User: What is the target?

Model: It is a FecR/PupR family sigma factor regulator from Pseudomonas aeruginosa, possibly a single domain. The site is a largely helical surface with an adjoining loop.

User: Here is the target: MNSPQEQQQIRQQGAEWAIRLDGGDLDRSRREALDGWLAADPRHPAALALAQRTWKQLGSLAEPRTMVQTPASGGCSSR

And here is the starting nanobody: EVQLVESGGGLVQPGGSLRLSCAASGRTIRNYAMAWYRQAPGKGRELVAGILDVGVAKYADSVKGRFTISRDNAKNTLYLQMNSLRPEDTAVYYCVAIDVYILEDSDSVSEDDIYWGQGTLVTVSS

Predicted complex (target, then binder):
């Protein structure tokens, strides 16, 4: 049941959701759509998480953010 | 192991275009997420554009609408089409690749699993 085409589509959808989340706040309609998509298939949360880790890793090769030593303060949310 | 070699850099006038190539060898890039970074003289390295193995792309705000990242898995090559070039785009451009398979089970990759090219110089000047 896990065809290559099906797996690629799921991963592509996860990558697209990761970009929408990176673009800032989701309105209620888009939040509901994301929640529905996440609930529709047990593979969907993993696909989103993989895309988010991949983007984070690709972006971390730039100069470091100017955050102090630890993220102990909750004042700066990751983006 | 993946080896990456960039090409296509050069001197171009403002408003001009260049197409950068990043030829990969050693392994297919099919399962790699890839990006272009650039480093201007005296500045830090910055992400220009990235593309996931599934083809979804993301751009720095400074290049949106002017640059297009693409990949051709059959030719094992990553591209950056740069249009409407500005003097601010002058930099050495680097290609980078990360194996997505590692990230299925880990939060990050080690430096030994991040592959960089040697860079290609783009100079935008009158």

How do they meet?

Model: Every structure and outcome here is computed, with no binding measured. Numbering runs sequentially along each chain, without an antibody scheme. The binder's CDR2 lies against target R11 to D22, T54 and W55, while CDR3 follows target L50 to L61. Framework residues Y37 and R45 hydrogen-bond to the target backbone between L58 and E63. Each mutant is compared with the parent, the best design so far.

User: What does V96Y do in CDR3?

Model: V96Y is predicted to be harmful. Valine rests against target L61; tyrosine adds target L58 and a hydrogen bond to Q57. However, binder Y37 loses its bonds to the backbone of target G59 and A62, suggesting that the ring displaces its neighbours.

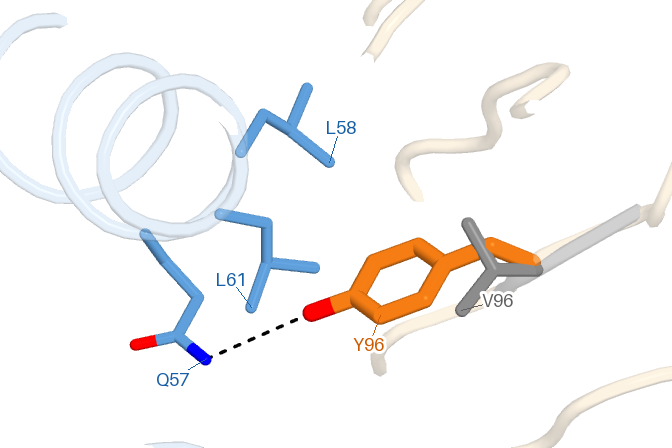
V96Y, with the old side chain in gray overlaid on the new pose, the new one in orange, and target Q57, L58 and L61 in blue. The close-ups each come from a single predicted structure, whose polar contacts are dashed; the description keeps to bonds found in a majority of the models.

User: And V54T in CDR2?

Model: V54T is predicted to be harmless, and the parent stays. Threonine has much the same shape as valine and keeps its contacts with target R11 and Q12, polar neighbours that plausibly tolerate a hydroxyl.

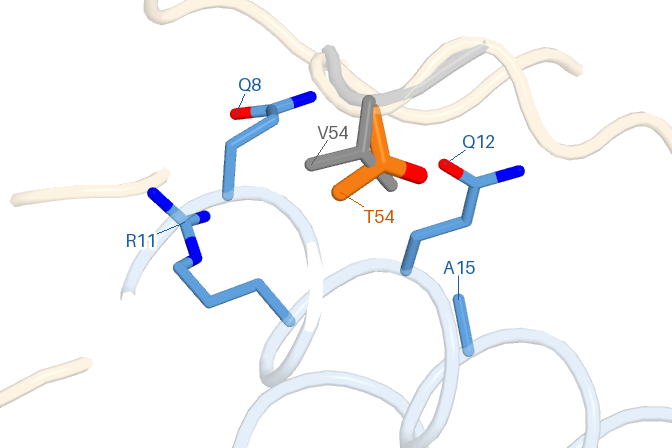
V54T beside target Q8, R11, Q12 and A15.

User: What about L103M in CDR3?

Model: L103M comes out as harmless, with no predicted gain to keep. Like leucine, methionine touches target T54 and Q57 and hydrogen-bonds through its backbone to target R53. It also leans on that arginine, while binder Y37 loses its bond to target A62.

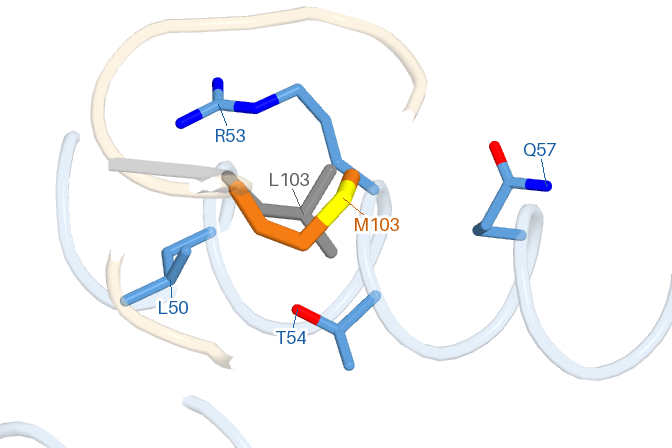
L103M overlaid on the new pose, with target R53, T54 and Q57.

User: And L103I?

Model: L103I is also predicted to be harmless, so leucine stays. Isoleucine lies against target R53, T54 and Q57, although binder positions 103, 106 and 109 lose their backbone hydrogen bonds to the target. Covering this helix may matter more than those bonds.

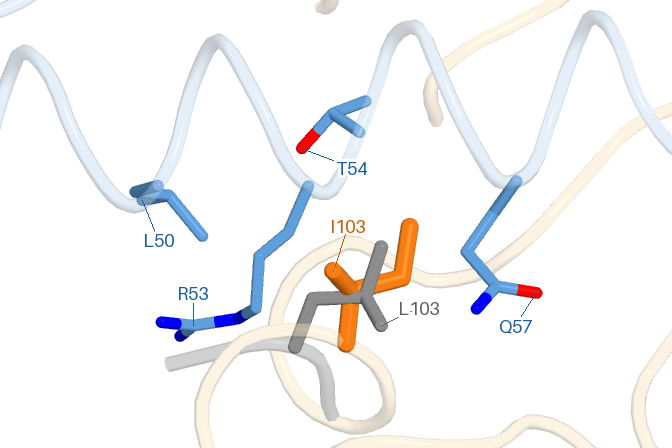
L103I beside target R53, T54 and Q57.

User: How does V100T fare?

Model: The prediction for V100T is harmless, leaving the parent unchanged. Both side chains reach from CDR3 to target L50, so a small branched shape seems sufficient even when partly polar.

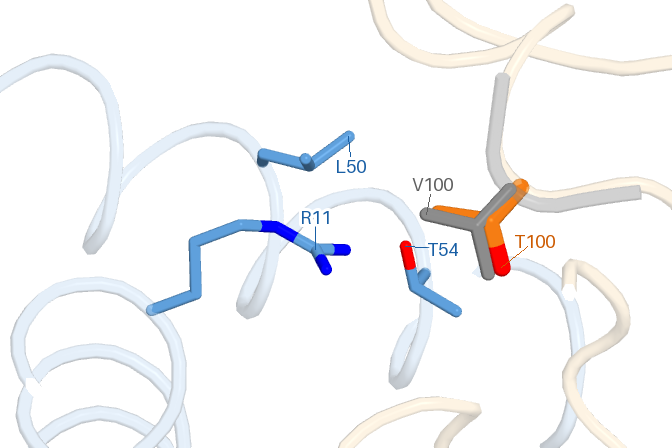
V100T with target R11, L50 and T54.

User: What does D105H do?

Model: D105H is predicted to be helpful, and this mutant becomes the parent. Neither residue at this CDR3 position keeps a steady hold on the target. Binder D107 gains contact with target R53, and binder Y37 loses its bond to target A62. Removing a charge may reshape this acidic loop, but the contacts do not explain the gain.

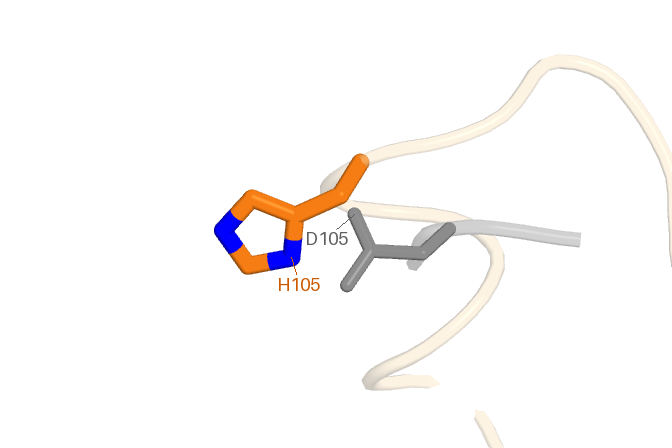
D105H, with no target residue close enough to draw.

User: And L52F in CDR2?

Model: L52F is predicted to be helpful and is carried forward. Leucine touches target T54 and W55; phenylalanine keeps both and extends to target A15, I19 and A51. The broad nonpolar ring probably fills a hydrophobic groove between the helices more completely.

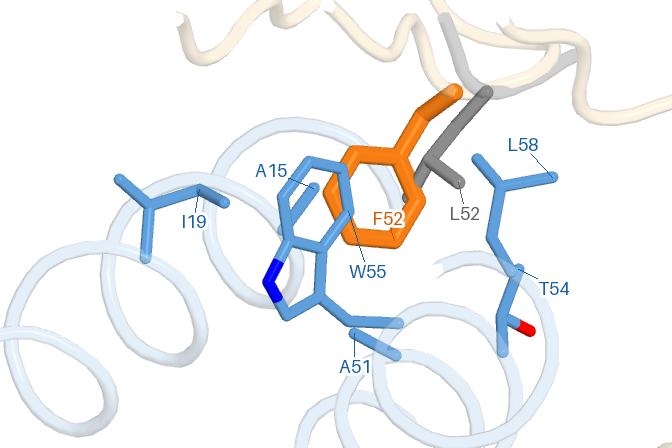
L52F among target A15, I19, A51, T54 and W55.

User: What about nearby G50I?

Model: G50I is expected to be harmful. Glycine only grazes target W55 and L58, whereas isoleucine presses against them. Meanwhile, binder G42 and R45 lose backbone hydrogen bonds to target R65 and E63. The added bulk may lever the framework away from that loop.

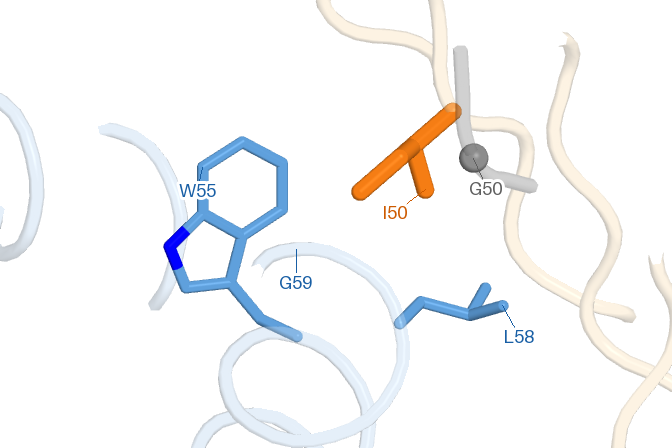
G50I beside target W55, L58 and G59.

User: How does F52M compare?

Model: F52M is predicted to be harmful. Methionine retains target A15, A51, T54 and W55 but misses I19, and binder G42 loses its bond to target R65. A flexible chain apparently fills the groove less well than the ring.

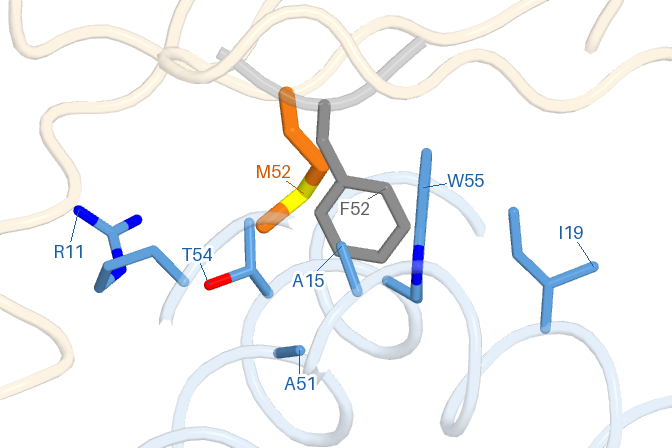
F52M among target A15, I19, A51, T54 and W55.

User: And D53F?

Model: D53F is predicted to be strongly harmful. Aspartate forms a salt bridge with target R11, while phenylalanine merely lies against target R11 and Q12. Binder E104 picks up a bridge to that arginine, but binder F52 loses target I19. The original charge pair probably helps position CDR2.

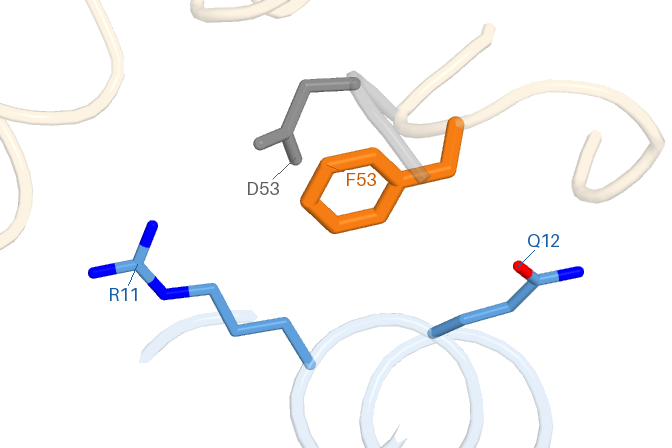
D53F overlaid on the new pose, with target R11 and Q12.

User: What does V54E do?

Model: V54E comes out as harmful in the predictions. Glutamate keeps valine's contacts with target R11 and Q12 and adds a salt bridge to R11, but loses target Q8. Framework contacts with target R65 and R79 also go. With binder D53 already pairing with that arginine, a second acid may be awkward to accommodate.

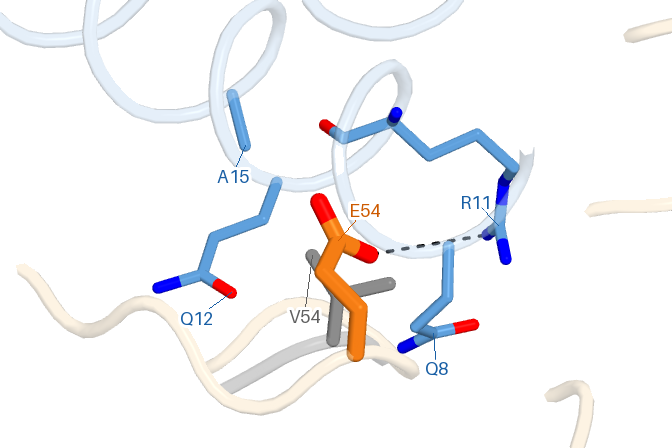
V54E beside target Q8, R11, Q12 and A15.

User: What about L103G+S106R?

Model: L103G+S106R is predicted to be very harmful. Glycine gives up leucine's packing against target T54 and Q57 and its backbone bond to target R53. Binder position 106 only brushes that arginine, before and after. Lost packing, a looser loop or charge repulsion could each contribute, and this mutant cannot separate the two edits.

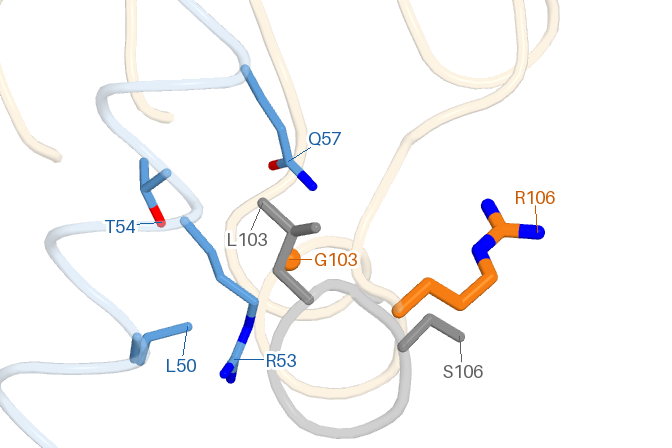
L103G+S106R with target L50, R53, T54 and Q57.

User: And V96T+V100W?

Model: For V96T+V100W, the prediction is strongly harmful. Threonine keeps valine's contact with target L61, while tryptophan spreads beyond target L50 to R11 and T54. Binder G42 and R45 lose hydrogen bonds to target L61, E63 and R65. The large ring may shift the binder, though neither edit is isolated.

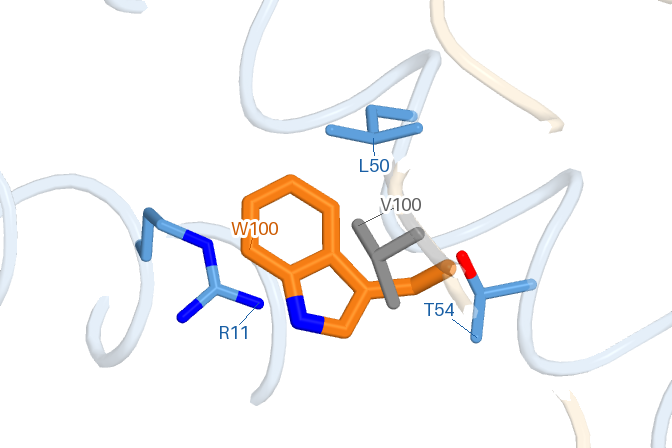
V100W beside target R11, L50 and T54.

User: How does F52Y fare?

Model: F52Y is predicted to be harmful. Tyrosine keeps most of phenylalanine's contacts and hydrogen-bonds to the backbone of target A51, but loses target I19. Framework bonds to target E63 and R65 disappear too. Accommodating the hydroxyl may pull the ring out of position.

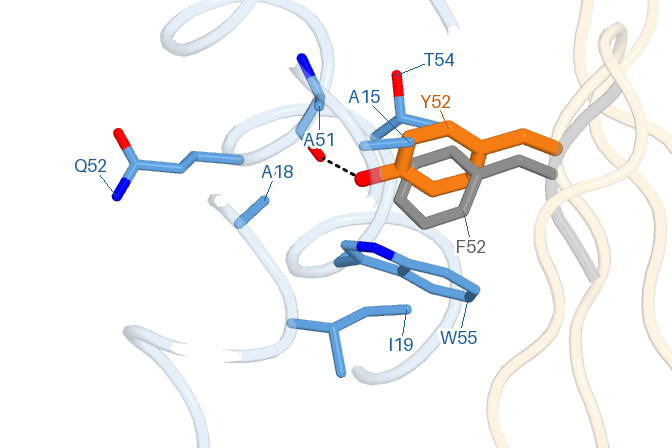
F52Y among target A15, I19, A51, T54 and W55.

User: And F52I?

Model: F52I is expected to be very harmful. Isoleucine holds target A15, T54 and W55 but loses I19 and A51, so it seems too short to span the groove. Of the residues tried here, only phenylalanine reaches target I19.

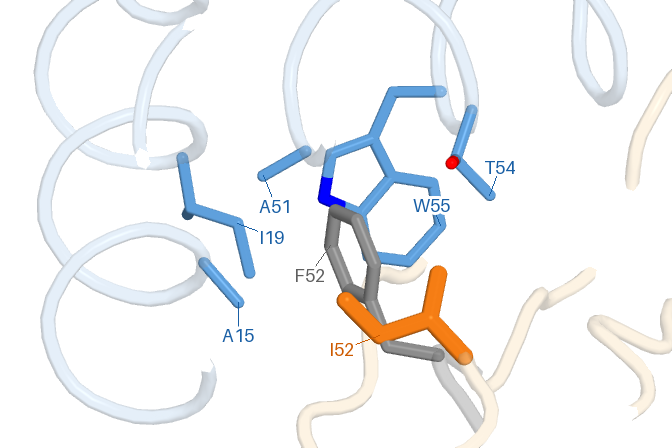
F52I among target A15, I19, A51, T54 and W55.

User: What does V100Y do?

Model: V100Y is predicted to be strongly harmful. Tyrosine adds target T54 to valine's contact with target L50, yet binder G42 and R45 lose bonds to target R65 and L61. This resembles the tryptophan-containing mutant and suggests that a large ring here disturbs the binder's seating.

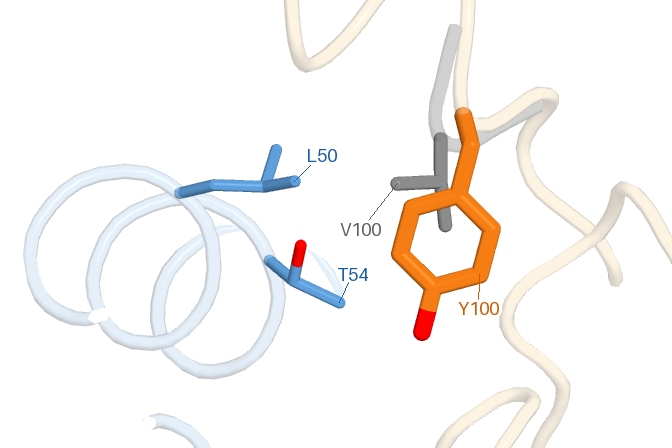
V100Y overlaid on the new pose, with target L50 and T54.

User: What about K58S+E104L?

Model: K58S+E104L is predicted to be helpful, and both edits enter the parent. Serine gives up lysine's salt bridge with target D22 but still touches target I19 and W55. Leucine replaces glutamate against target L50, plausibly a better match for that nonpolar side chain. Binder V54 and V56 also gain interactions with target Q12. Neither edit can be credited alone.

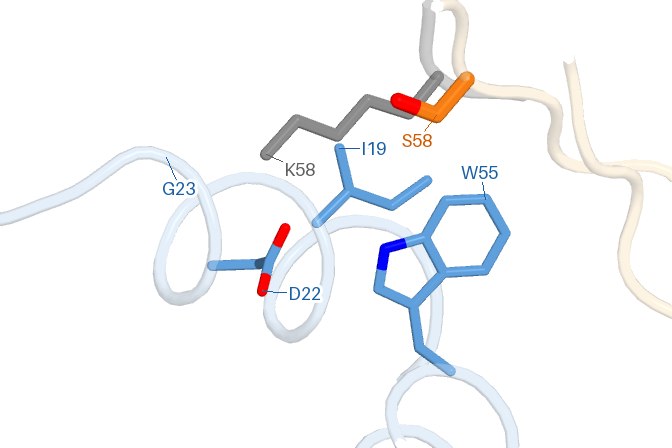
K58S beside target I19, D22, G23 and W55.

User: And S106A?

Model: S106A is predicted to be harmless and is not kept. Serine and alanine both only skim target R53, so the hydroxyl appears dispensable. Binder D107 loses contact with that arginine at no evident cost.

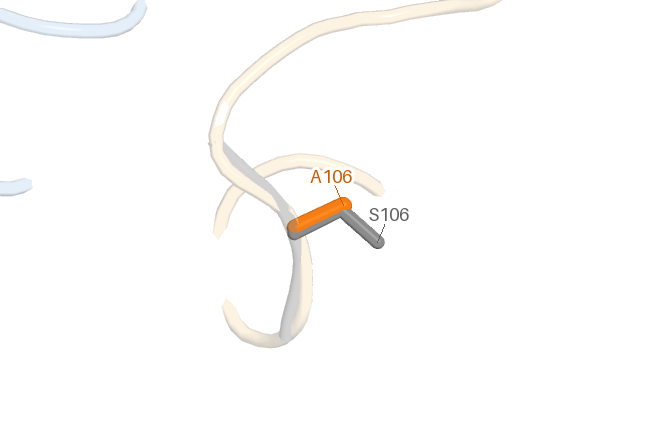
S106A, with no target residue close enough to draw.

User: How does V109H fare?

Model: V109H is predicted to be harmful. Valine sits against target Q57 and bonds to it through the binder backbone. Histidine keeps the contact but bonds through its side chain instead, and binder D107 loses target R53. The larger residue may shift CDR3, though the contacts leave the cause unclear.

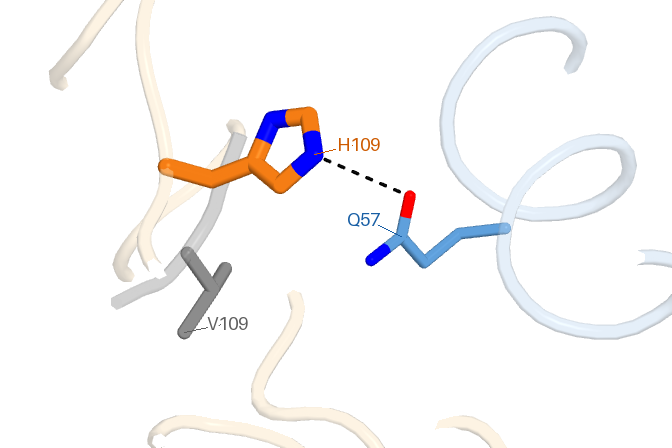
V109H beside target Q57.

User: Which design is best overall?

Model: It carries L52F+K58S+E104L+D105H and is predicted to be far better than the start, with a confidently modelled interface.

Its sequence is: EVQLVESGGGLVQPGGSLRLSCAASGRTIRNYAMAWYRQAPGKGRELVAGIFDVGVASYADSVKGRFTISRDNAKNTLYLQMNSLRPEDTAVYYCVAIDVYILLHSDSVSEDDIYWGQGTLVTVSS

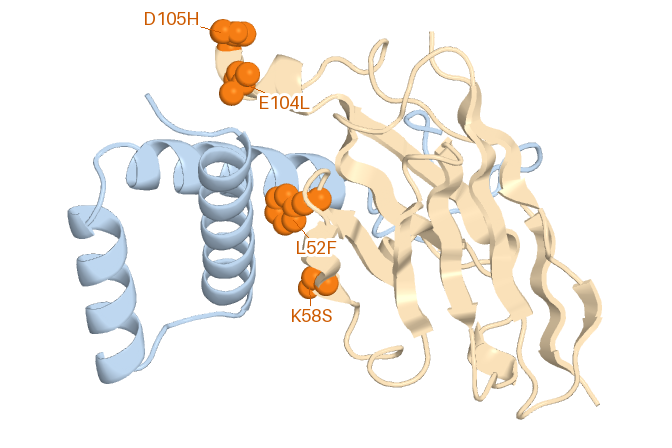
The final complex, with the target in pale blue, the binder in pale orange and the side chains of L52F+K58S+E104L+D105H as orange spheres.

User: What does this target want from a binder?

Model: In CDR2, the predictions favor phenylalanine at 52, spanning target A15, I19, A51, T54 and W55, and aspartate at 53, paired with target R11. Binder positions 54 and 100 suit small branched side chains, either valine or threonine. Binder 103 suits leucine, methionine or isoleucine against the helix around target T54. Serine at binder 58 and leucine at 104 are favored together, as is histidine at 105, for less clear reasons.

At the other end of the site, binder V96, I114 and W116 surround target L61, while binder Y37 and R45 hold the target backbone. The predictions disfavor the bulkier residues tried at binder 50, 96, 100 and 109, a second acid at 54, and glycine at 103 combined with arginine at 106. Several harmful edits gain a local contact while losing framework hydrogen bonds, so the predictions favor side chains that fill the available space and leave the rest of the interface seated.